# Mutating a nanobody against a Clostridium PrcB family protein

The starting design is a nanobody that sits mainly against the strands of its target, a protease complex subunit PrcB family protein from Clostridium.

Target sequence, possibly a single domain: MKVCGGWTIQEPVSKENKKVLGIALKGFVGSTFEPIVVATQVVNGVNYVFIAKSTTVTLPPKTGLVKIYVSATPSGTEPKLVNIETIV

Starting nanobody: EVQLVESGGGLVQPGGSLRLSCAASGRTSGIAAIGWFRQAPGQEREFVALITWYGGSTDYSDSAKGRFTISRDNAKNTVYLQMNSLKPEDTGVYFCAAQGILSPDWDYWGQGTQVTVSS

Numbering is sequential along each chain and follows no antibody scheme. The binder's CDR2 lies against target I9, E11, V37, L65 and V88, with framework F47 also reaching V88. CDR3 touches target W7, V49 and I87, and hydrogen bonds to K67 and the I87 backbone. Every structure and binding effect here is computed, and none is measured.

Each variant is compared with its parent, the best design so far.

## S29M+G56S

Q: What does S29M+G56S do to the starting design?

A: It is predicted to improve binding and becomes the parent. In CDR1, S29 only grazes target K2, whereas the longer methionine rests against it. Position 56 has no stable target contact either way, so the new packing is a plausible cause, though neither mutation is tested alone.

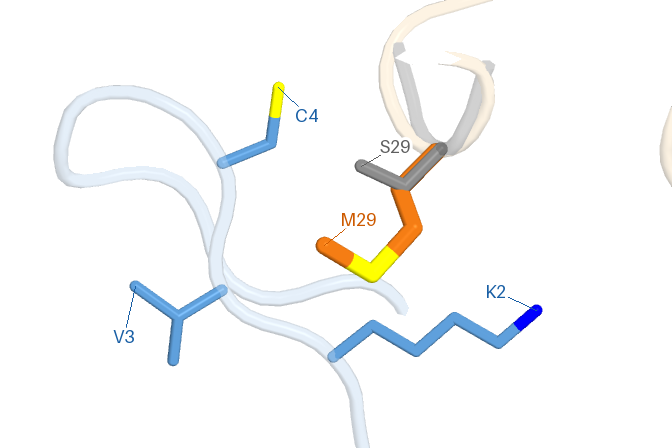
S29M beside target K2, V3 and C4, with the old side chain gray, the new one orange and target residues blue. Here and below, any dashes link polar atoms that lie close in one sampled model; only those that persist from model to model count as bonds in the text.

## S57W+L102A

Q: How does S57W+L102A fare, enlarging one side chain and trimming another?

A: It is a poorer predicted binder. W57 adds target I36 and K53 to serine's contact with L65, and A102 still meets target W7. However, neighbouring CDR2 contacts rearrange and binder Q99 loses its hydrogen bond to target K67, which may outweigh the gains.

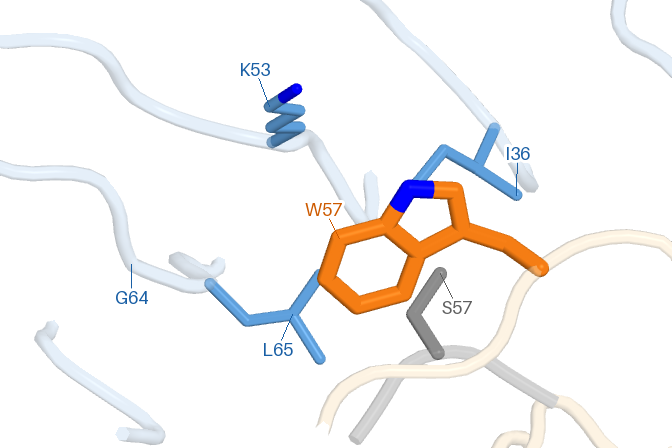
S57W with target I36, K53, G64 and L65.

## G30A+L50Y

Q: What follows from G30A+L50Y?

A: The calculation strongly disfavors it. In the parent, G30 skims target C4, while L50 sits against the hydrophobic target residues L65, I87 and V88. Tyrosine may be too bulky there, but the variant cannot be placed reliably enough to tell.

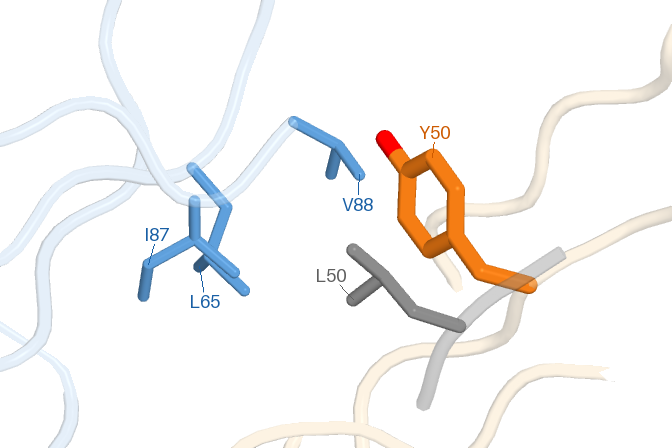
L50Y with target L65, I87 and V88.

## Y54P+L102V

Q: How does Y54P+L102V compare with the parent?

A: It is much less likely to bind, by the model. Binder Y54 spans target K2, I9, E11 and V37, of which proline keeps only V37. Since V102 still touches target W7, losing the broad aromatic ring is the likelier cause.

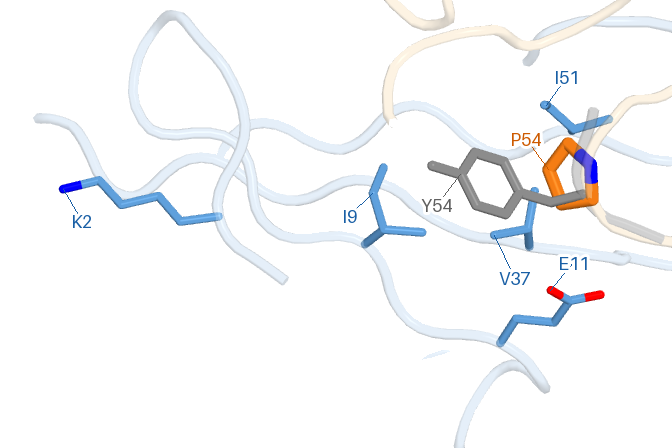
Y54P among target K2, I9, E11, V37 and I51.

## A33H+G55N

Q: What happens when A33H+G55N adds polar side chains to CDR1 and CDR2?

A: The pair is predicted to be very damaging. The parent's A33 lies at the edge of target I87, and G55 has a backbone hydrogen bond with target E11. Larger residues might crowd either spot, although no dependable pose shows this.

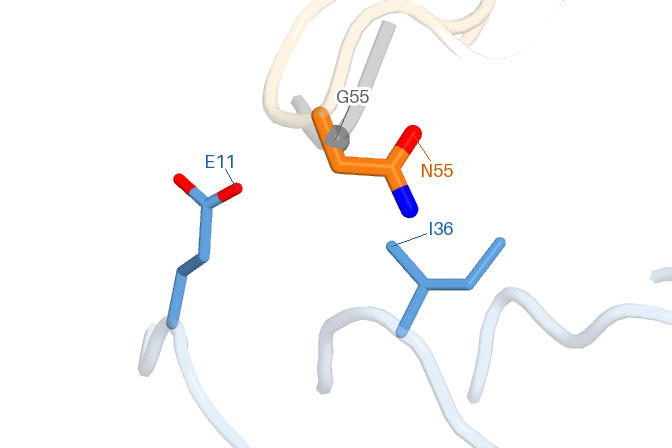
G55N overlaid on the parent's pose, near target E11 and I36.

## A33Y+W106Y

Q: How do the tyrosines of A33Y+W106Y suit this target?

A: They are predicted to impair binding severely. Both positions face target I87, which A33 brushes and W106 rests on. The pair may spoil the fit around that side chain, but the variant's placement is uncertain.

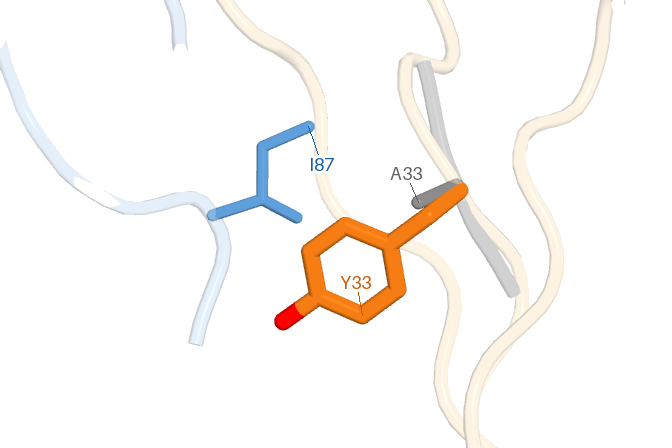
A33Y overlaid on the parent's pose, beside target I87.

## M29S+I101Y

Q: What is the net effect of M29S+I101Y?

A: It is predicted to be tolerated, with little change, and the parent stays. Restoring serine gives up the packing on target K2. In CDR3, Y101 keeps isoleucine's contacts and adds target A39 and I51, plus a backbone hydrogen bond with Y69. A loss and a gain may be cancelling.

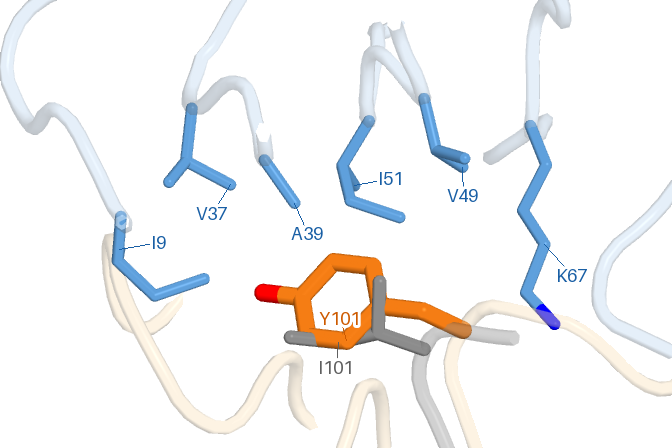
I101Y among target I9, V37, A39, V49, I51 and K67.

## L102N+S103N

Q: What comes of placing adjacent asparagines in CDR3 with L102N+S103N?

A: The result is a far poorer predicted binder. In the parent, L102 leans on target W7 and S103 shares a backbone hydrogen bond with target K67. A polar amide may suit W7 poorly, though without a trustworthy pose this remains a guess.

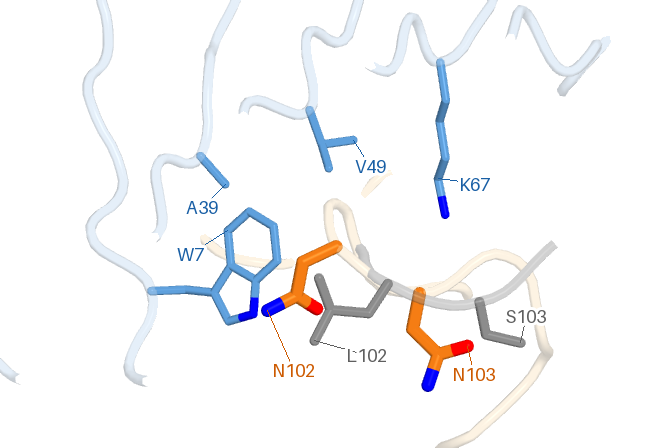
L102N+S103N with target W7, A39, V49 and K67.

## T52L+L102V

Q: How does the calculation judge T52L+L102V?

A: It favors the pair, which is carried forward. T52 touches only target L65, while leucine reaches I36 and I51 too, and V102 retains target W7. Fuller coverage of a hydrophobic patch by L52 probably helps, though its effect is not isolated.

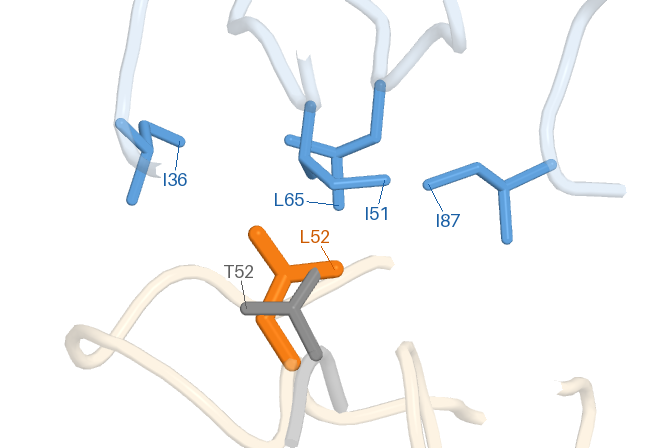
T52L with target I36, I51, L65 and I87.

## Y54W+D59L

Q: What does Y54W+D59L do in CDR2?

A: It is predicted to impair binding greatly. W54 adds target K2 to tyrosine's contacts, and L59 meets target G64. Despite further gains elsewhere, hydrogen bonds from binder G55 to target E11 and from binder Q99 to the target I87 backbone disappear. Extra packing apparently cannot replace them.

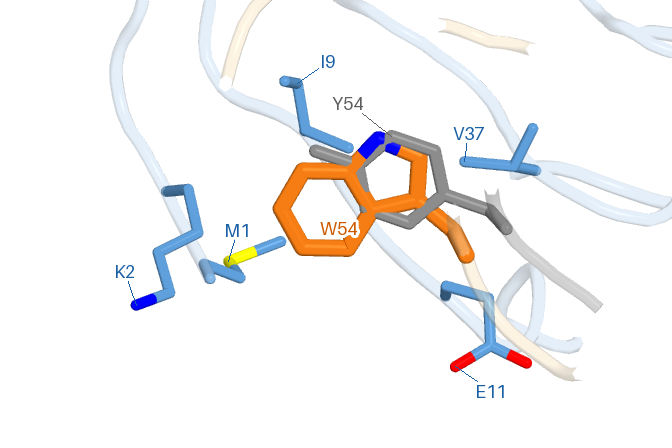
Y54W among target M1, K2, I9, E11 and V37.

## G55F+S57K

Q: What if G55F+S57K brings in a ring and a positive charge?

A: By the model, binding becomes far less likely. These positions supply the parent's backbone bond to target E11 and a contact with target L65. The loop may need glycine's compactness or flexibility, but no reliable pose is available to check.

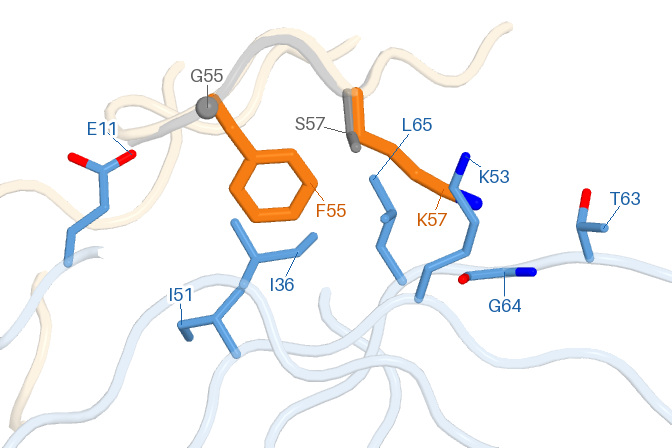
G55F+S57K overlaid on the parent's pose, with target E11, I36, I51, K53, T63, G64 and L65.

## Q99F+V102I

Q: How does a more hydrophobic CDR3, through Q99F+V102I, perform?

A: It is heavily disfavored by the calculation. F99 touches target K67 and I87, but its ring cannot make glutamine's hydrogen bonds, and binder W106 also loses its bond to I87. I102 still meets target W7, so the missing polar links are the likelier explanation.

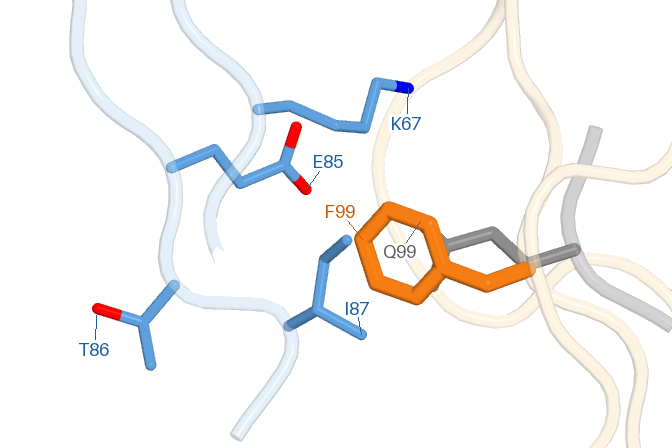
Q99F with target K67, E85, T86 and I87.

## G55L+T58L

Q: Where do the leucines of G55L+T58L leave the design?

A: It is a much poorer predicted binder. L55 trades the backbone bond with target E11 for contact with I36, and L58 finds no steady partner. Binder F47, L52 and Y54 each lose some packing, suggesting a disturbance beyond the mutated sites.

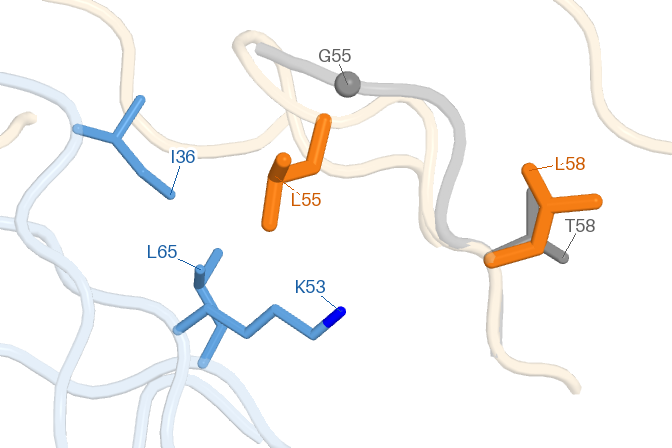
G55L+T58L near target I36, K53 and L65, with the parent overlaid on the variant's pose.

## L50E+Y54N

Q: What is the effect of making CDR2 more polar with L50E+Y54N?

A: It is predicted to be highly damaging. The parent's L50 covers target V88, and Y54 covers I9, E11 and V37. A charge and a small amide plausibly suit these largely nonpolar surfaces badly, although the variant's own contacts are unresolved.

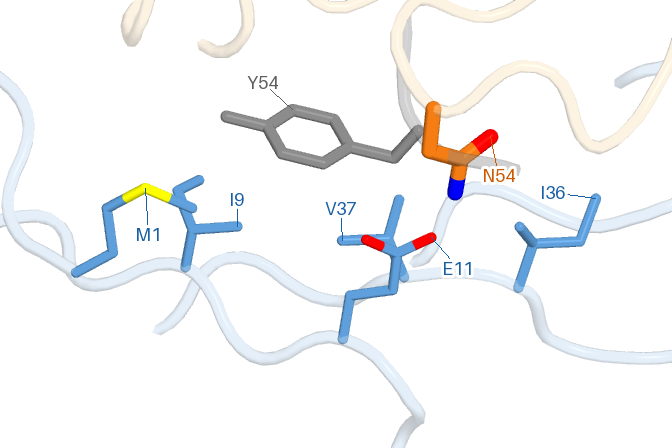
Y54N overlaid on the parent's pose, with target M1, I9, E11, I36 and V37.

## L52N+P104V

Q: How does L52N+P104V turn out?

A: The calculation disfavors it sharply. Binder L52 nestles against target I36, I51 and L65, while P104 only brushes Y69 and E85. Either lost hydrophobic packing or a looser CDR3 could matter, and the uncertain pose cannot distinguish them.

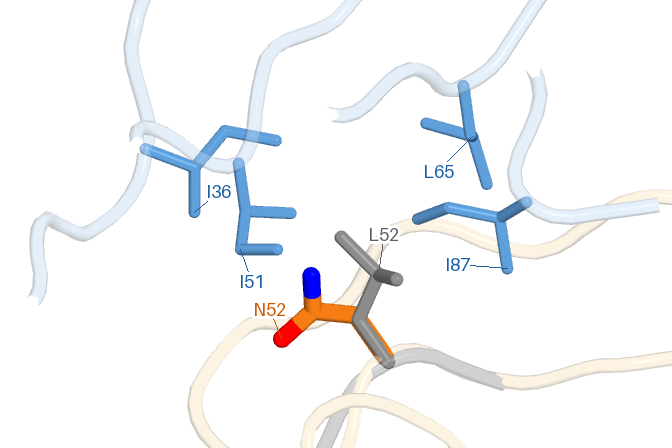
L52N overlaid on the parent's pose, with target I36, I51, L65 and I87.

## R27E+I101W

Q: What does R27E+I101W, a charge reversal alongside a large ring, bring about?

A: It is predicted to be advantageous and becomes the parent. W101 keeps target I9, V49 and the backbone bond with K67, while spreading over V37, V38, A39 and I51. Position 27 gives up faint contact with target V3 and C4, and binder Y54 leaves target E11. The broad indole on a nonpolar surface is the probable benefit, though the charge change may contribute.

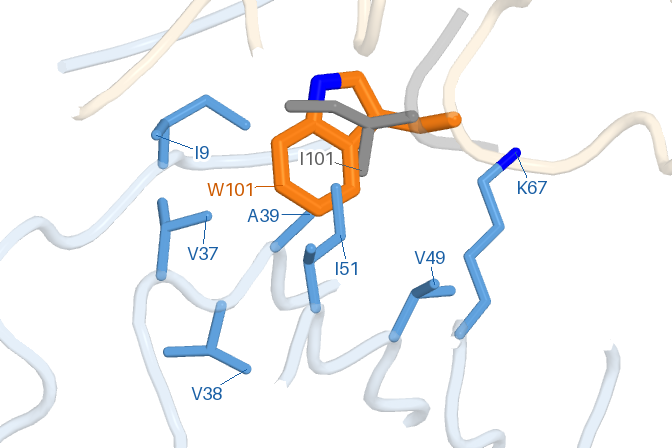
I101W among target I9, V37, V38, A39, V49, I51 and K67.

## Q99H+W101Y

Q: How does Q99H+W101Y compare?

A: It is much less likely to bind, by the model. H99 touches target K67 and I87 without glutamine's hydrogen bonds, Y101 falls short of target V38, and CDR2 contacts shift. Tyrosine at 101 appeared in a tolerated variant earlier, which casts more suspicion on histidine.

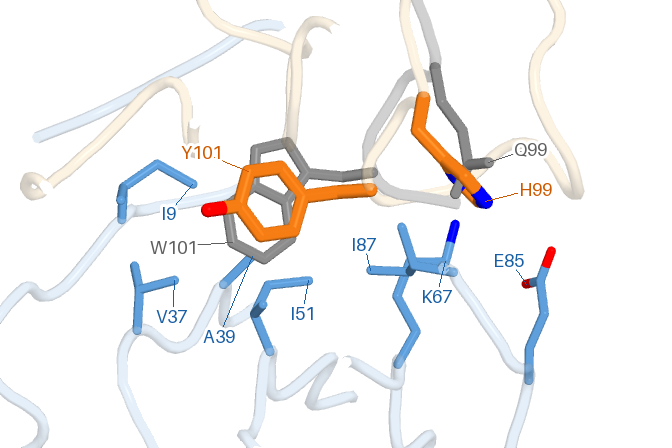
Q99H+W101Y with target I9, V37, A39, I51, K67, E85 and I87.

## Y54N+V102L

Q: What results from Y54N+V102L?

A: It is predicted to impair binding. N54 hydrogen bonds to target E11 but abandons I9 and V37, and binder G55 loses its own bond to E11. L102 still meets target W7, so the CDR2 changes probably matter more.

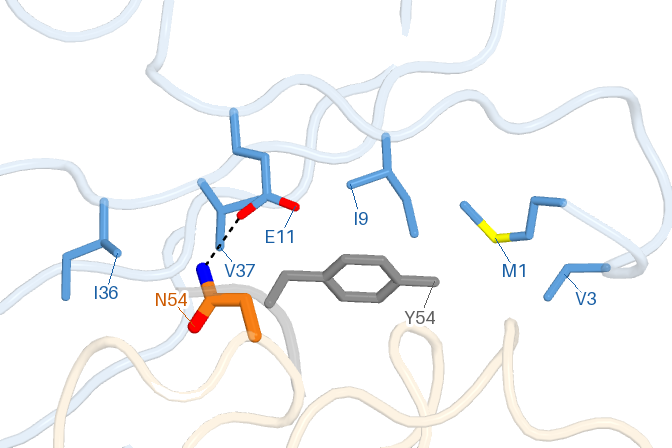
Y54N among target M1, V3, I9, E11, I36 and V37.

## The resulting design and what the target wants

The best design carries R27E+S29M+T52L+G56S+I101W+L102V. It is a far better predicted binder than the start, with a confidently modelled interface.

Final sequence: EVQLVESGGGLVQPGGSLRLSCAASGETMGIAAIGWFRQAPGQEREFVALILWYGSSTDYSDSAKGRFTISRDNAKNTVYLQMNSLKPEDTGVYFCAAQGWVSPDWDYWGQGTQVTVSS

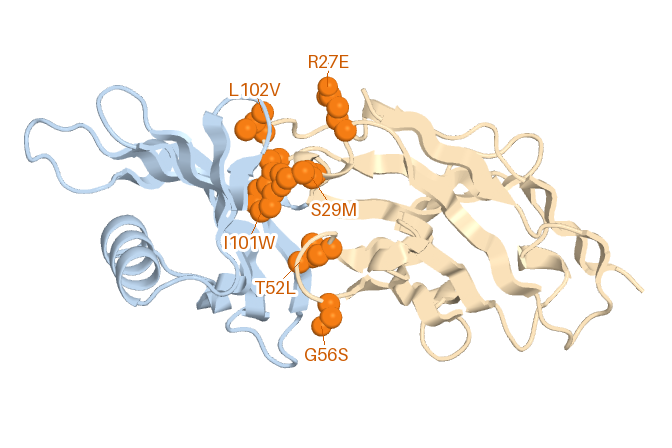
The whole final complex, with the target pale blue, the binder pale orange and side chains that differ from the start as orange spheres.

Because mutations came in pairs, preferences at single positions are inferences. The predictions favor hydrophobic coverage of the target's strands: tryptophan at binder 101 over the patch around target A39 and V49, leucine at 52 against I36, I51 and L65, and tyrosine at 54 on I9 and V37. Valine or leucine at binder 102 suits target W7, binder F47 and L50 cover target V88, and methionine at 29 reaches the target's N-terminus.

They also favor keeping the hydrogen bonds: binder Q99 to target K67 and I87, binder W106 to I87, and the backbone links from binder 100, 101 and 103 to K67 and from G55 to target E11. They argue against enlarging binder A33 or G55, replacing Q99 or Y54, putting polar side chains at 50, 52 or 102, and adding bulk at the cost of those hydrogen bonds.